# Fitting a nanobody to a RelE family toxin

How can one protein grip a surface that mixes strand and helix, oily side chains and charged ones? Every polar group it covers gives up water and needs a new partner, and every hydrophobic group has to fit. That was the problem posed by this type II toxin-antitoxin system RelE family toxin from Halobacteria.

The target sequence: MTYIIDYNNDAADVYSGIDRNRKDIVVNKLYDIATNEFRQPWEWDYKEVHTRAADGRLRVGDDLRVFMSVDQDAEVLRVSDVGHRENLY

The starting nanobody: EVQLAESGGGLVEPGGSLRLSCAASGRSFSDDIVGWGRQAPGKQRELVATIYLDGRINYVDSVKGRFTISRDNAKNTVYLQMNSLKPEDTAVYYCNALDTESPIALRLSWGQGTQVTVSS

All the structures were modeled rather than measured, so read every effect on binding as a prediction. Numbering runs sequentially along each chain, not by an antibody scheme.

At the outset, the binder's CDR3 loop lay along the target's N-terminal strand, while residues from all three CDRs and the framework met the helix bearing Tyr31. Each variant was built on, and compared with, the best design up to then, which I'll call the reference.

## 1. R107E

According to the model, R107E sharply decreased binding. The binder's Arg107 had rested against the target's Thr2 and Ile4, and with glutamate no reliable complex emerged. The shorter, oppositely charged side chain may have covered that strand poorly, though no salt bridge had been at stake.

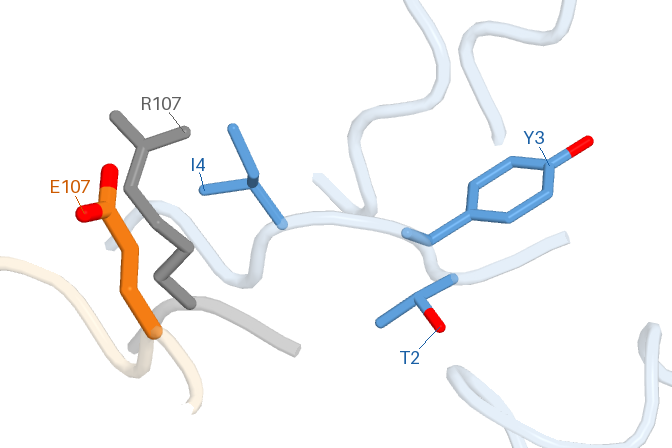
R107E beside the target's Thr2, Tyr3 and Ile4, with the old side chain gray, the new one orange and target residues blue. In every panel, a dashed line is a polar contact in that particular model; the discussion ignores those that don't recur across predictions.

## 2. L106V

The bottom line on L106V was poorer predicted binding. The binder's Leu106 had shared a backbone hydrogen bond with the target's Ile5 and touched Ile5 and Val27. Valine gave no trustworthy placement, perhaps because it reached less far.

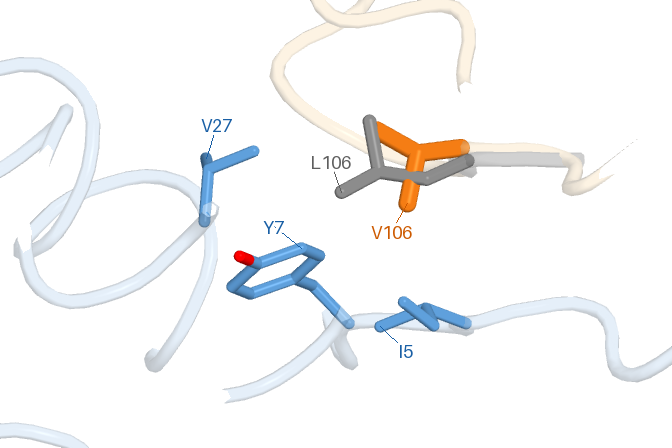
L106V near the target's Ile5, Tyr7 and Val27.

## 3. Y52D/L106F/R107K

Y52D/L106F/R107K left the predicted hold far looser. Along with altering two strand-facing residues, it removed the binder's Tyr52, which had touched the target's Asn28 and Tyr31 and hydrogen-bonded to Asp32. An aspartate there might repel Asp32, but without a dependable complex I couldn't apportion blame.

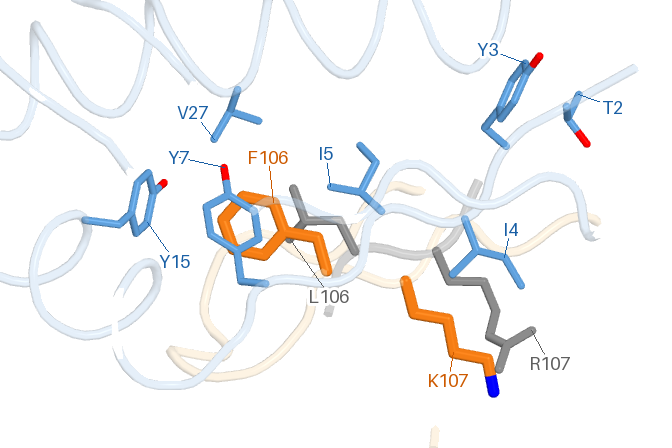
L106F/R107K with the target's Thr2 through Ile5, Tyr7, Tyr15 and Val27.

## 4. L106Q

In the model, L106Q increased binding, and it became the reference. Glutamine kept the backbone bond to the target's Ile5 but traded leucine's hydrophobic contacts for hydrogen bonds to Tyr7 and Tyr15, suggesting that this spot rewarded an amide. Meanwhile, the binder's Leu98 picked up contact with Ile5.

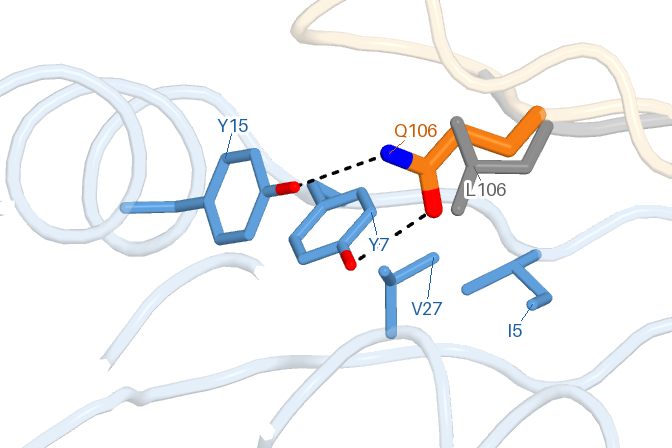
L106Q among the target's Ile5, Tyr7, Tyr15 and Val27.

## 5. D54N/L108F

For D54N/L108F, the verdict was much poorer predicted binding, with no credible complex. The binder's Asp54 had only grazed the target, whereas Leu108 had nestled among the target's Tyr3, Tyr31, Ala34 and Thr35. Phenylalanine may have crowded that space, but it wasn't tested alone.

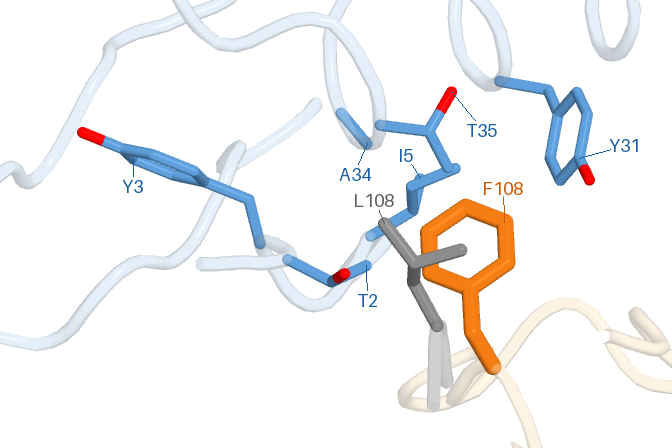
L108F near the target's Tyr3, Tyr31, Ala34 and Thr35.

## 6. V34W

V34W left the predicted grip about as it was, and wasn't kept. Like valine, tryptophan merely brushed the target's Tyr31, so its bulk added no real interface. The binder's Tyr52 also lost contact with that ring.

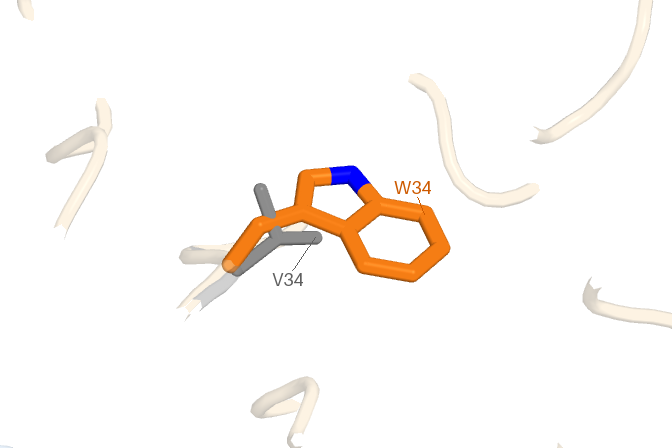
V34W, with no target residue close enough to draw.

## 7. G35F/L53V/L108R

By the model's account, G35F/L53V/L108R greatly reduced binding. The binder's Gly35 had been marginal to the interface, and Leu53 had touched the target's Asp24 and Val27. Putting a charge into Leu108's largely hydrophobic niche was one plausible cost, but no convincing complex emerged to check that against.

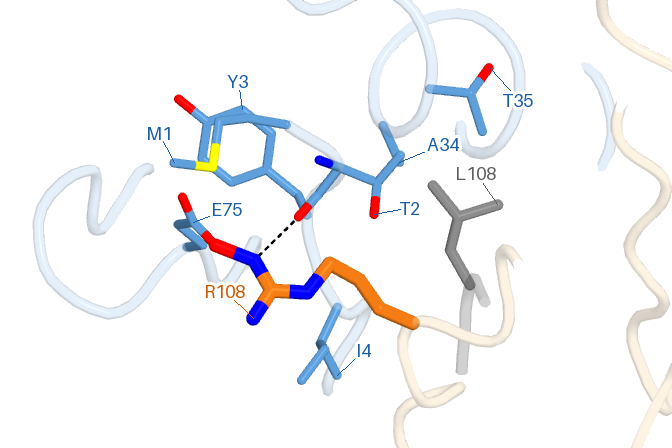
L108R near the target's Tyr3, Ala34, Thr35 and Glu75.

## 8. T50V/L98I/S109R

The net prediction for T50V/L98I/S109R was essentially unchanged binding, so the reference stood. The binder shifted: its Val50 reached the target's Phe38, Ile98 lacked leucine's contact with Ile5, and Arg109 found no steady partner. A new salt bridge from binder Asp31 to target Arg20 may have been offset by lost contacts with Arg39 and by binder Glu46 approaching target Glu37.

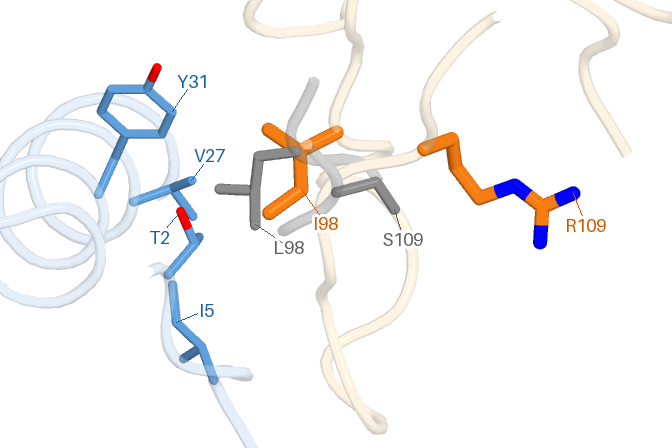
L98I/S109R with the target's Thr2, Ile5, Val27 and Tyr31.

## 9. Q106F

Q106F loosened the modeled hold. Phenylalanine kept the backbone bond and touched the target's Ile5, Tyr7, Tyr15 and Val27, but gave up glutamine's hydrogen bonds to the tyrosines. Broader contact apparently didn't repay that loss.

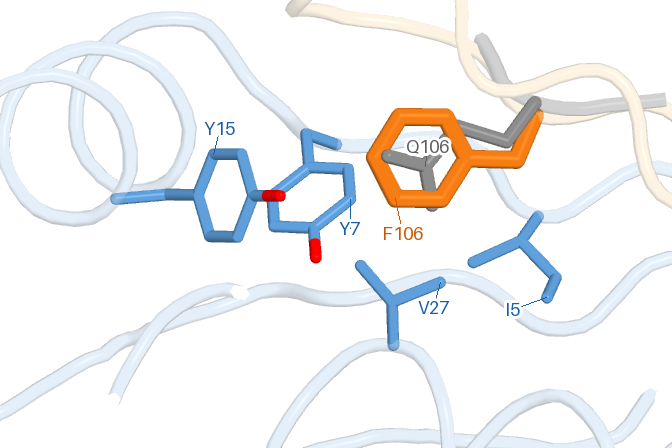
Q106F among the target's Ile5, Tyr7, Tyr15 and Val27.

## 10. L108S

According to the model, L108S weakened binding. Serine lost leucine's hydrophobic contacts and backbone bond to the target's Tyr3, and only skimmed Thr2 and Thr35. Despite new contacts farther along the loop, the binder's Ile104 also lost its backbone bond to Tyr7, suggesting that leucine had anchored the strand pairing.

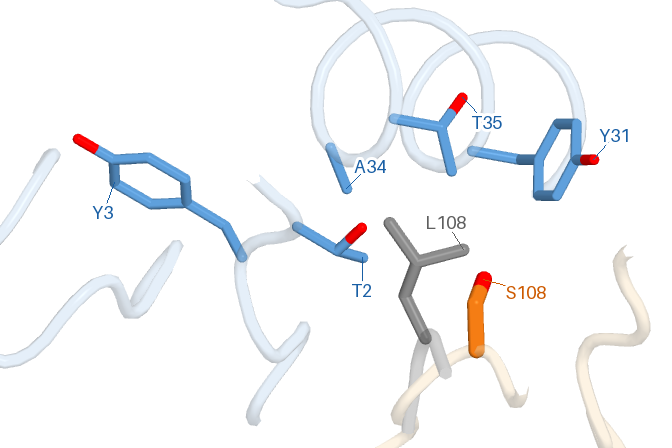
L108S near the target's Thr2, Tyr3, Tyr31, Ala34 and Thr35.

## 11. G35P/A105Y/S109K

The upshot of G35P/A105Y/S109K was far poorer predicted binding, with no reliable placement. All three original binder residues had scarcely met the target, so their contacts didn't explain it. Proline might have distorted the nanobody's own strand.

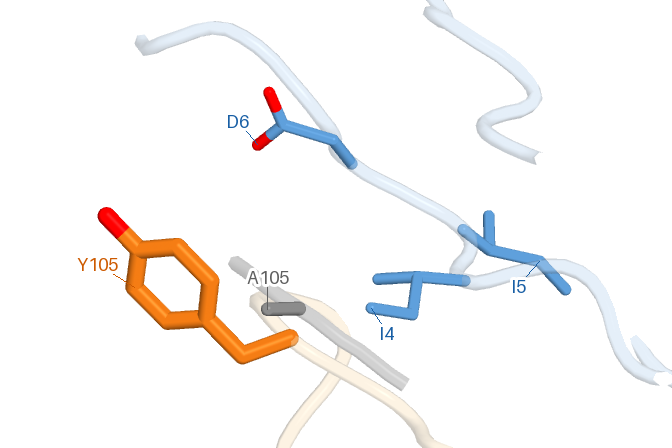
A105Y beside the target's Ile4, Ile5 and Asp6.

## 12. S28T/D54Y/A105I

S28T/D54Y/A105I tightened the predicted hold, and all three replacements were carried forward. The binder's Tyr54 settled against the target's Asp24, where aspartate had hovered near a like charge. Binder Thr28 made no lasting contact and Ile105 stayed peripheral, while Pro103 reached target Tyr15. Tyrosine offered the readiest explanation, though nothing isolated it.

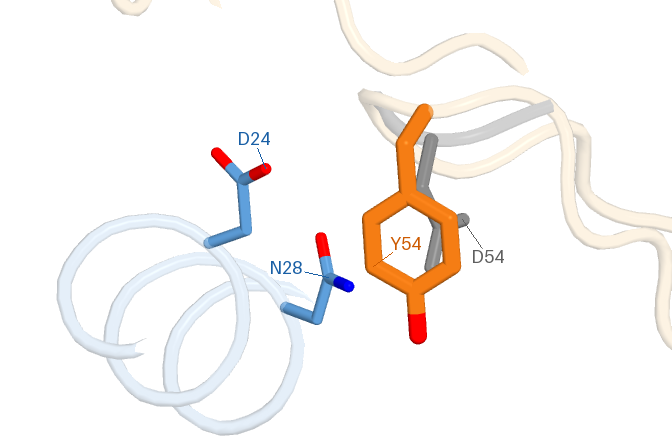
D54Y near the target's Asp24 and Asn28.

## 13. Y52W

The model had Y52W decreasing binding. Tryptophan still touched the target's Asn28, but lost Tyr31, Asp32 and the hydrogen bond to that carboxylate. Tyrosine's shape and hydroxyl seemed the better match for this helix.

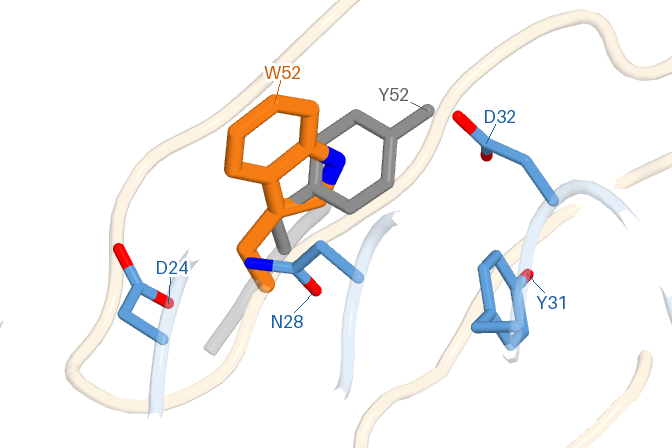
Y52W with the target's Asp24, Asn28, Tyr31 and Asp32.

## 14. L98F/I104K

The bottom line on L98F/I104K was improved predicted binding, making it the reference. The binder's Phe98 extended leucine's contacts with the target's Ile5 and Tyr31 to Val27 and Leu30. Lys104 kept the backbone pairing with Tyr7, adding another hydrogen bond to that backbone and a salt bridge with Asp6. Either replacement could have helped, and the gain came despite losing the salt bridge from binder Arg45 to target Glu37.

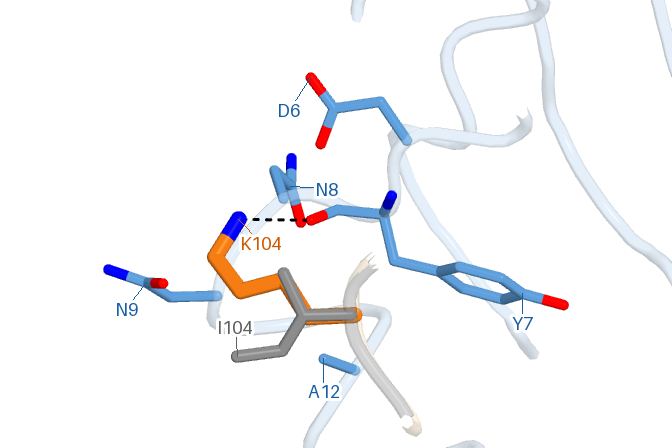
I104K beside the target's Asp6, Tyr7, Asn8, Asn9 and Ala12.

## 15. Q106Y

Q106Y left the computed grip much looser. Tyrosine touched the target's Ile5, Tyr7 and Val27, but its hydroxyl didn't replace glutamine's hydrogen bond to Tyr7. The binder's Thr100, Pro103 and Lys104 each lost an interaction too, as though the ring had disturbed the loop.

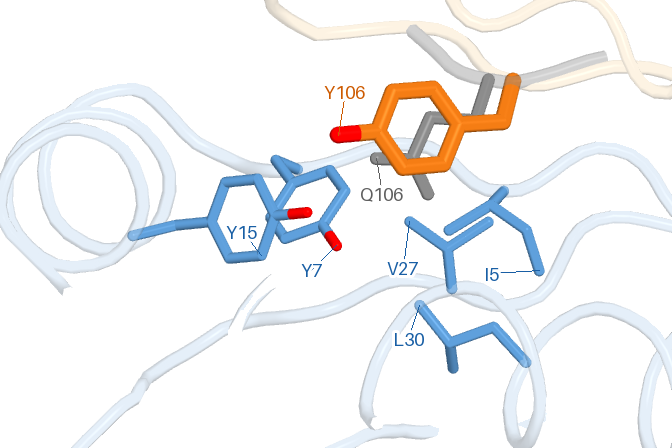
Q106Y among the target's Ile5, Tyr7, Tyr15, Val27 and Leu30.

## 16. Y52F/F98R/P103S

In the model, Y52F/F98R/P103S cut binding steeply, leaving no dependable complex. It removed the hydroxyl that had bonded to the target's Asp32, put a charge where binder Phe98 had met a hydrophobic patch, and replaced the proline resting on target Tyr15. Any of these could have contributed.

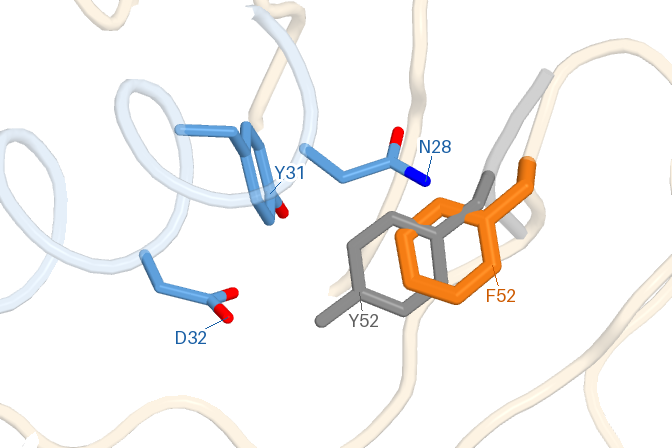
Y52F, laid onto the earlier design's pose, with the target's Asn28, Tyr31 and Asp32.

## 17. K104I/Q106L

For K104I/Q106L, the verdict was much poorer predicted binding. Restoring these starting residues preserved the backbone pairing but lost the salt bridge to the target's Asp6 and the additional hydrogen bonds to Tyr7. Strand pairing apparently worked better with polar side chains supporting it.

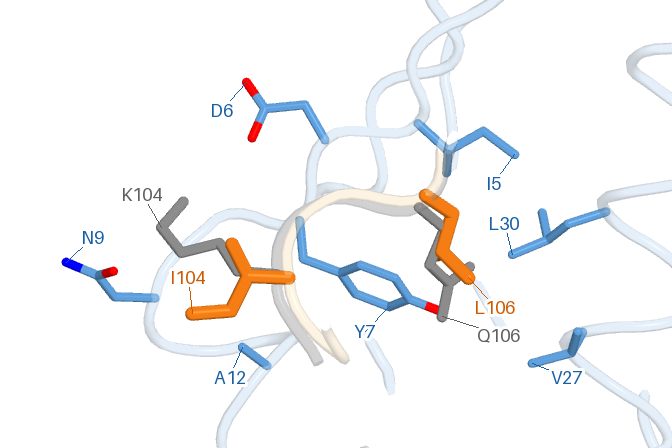
K104I/Q106L near the target's Ile5, Asp6, Tyr7 and Val27.

## What this target wants from a binder

The best design overall was variant 14, carrying S28T/D54Y/L98F/I104K/A105I/L106Q. It was predicted to bind far better than the start, although its modeled interface was only moderately confident.

Its sequence: EVQLAESGGGLVEPGGSLRLSCAASGRTFSDDIVGWGRQAPGKQRELVATIYLYGRINYVDSVKGRFTISRDNAKNTVYLQMNSLKPEDTAVYYCNAFDTESPKIQRLSWGQGTQVTVSS

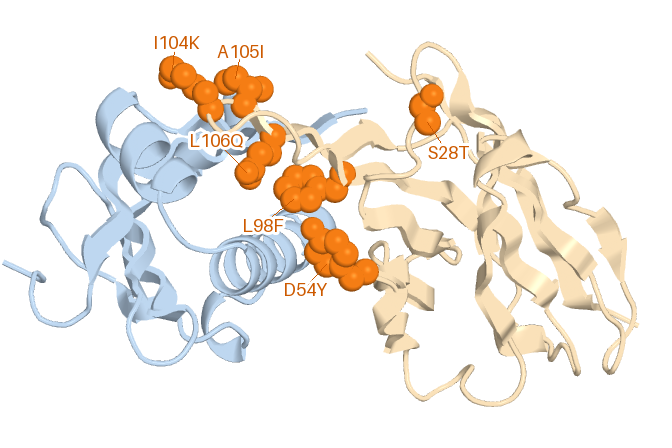
The whole final complex, with the target pale blue, the binder pale orange and side chains that differ from the start as orange spheres.

So what did the predictions favor? First came a CDR3 paired with the target's strand, through backbone bonds from binder positions 104, 106 and 108 to Tyr7, Ile5 and Tyr3. Along it, they favored glutamine at 106 to hydrogen-bond with Tyr7, arginine at 107 over Thr2 and Ile4, and leucine at 108 between strand and helix.

Against the helix, they favored binder Tyr52, reaching the target's Tyr31 and Asp32. Lys104 beside target Asp6, Phe98 in the hydrophobic patch and Tyr54 by Asp24 also belonged to the preferred design, though each arrived with other replacements.

They argued against valine or aromatic rings at 106, glutamate at 107, serine at 108 and tryptophan at 52. On this surface, the predictions favored matching each side chain to its partner over simply adding bulk.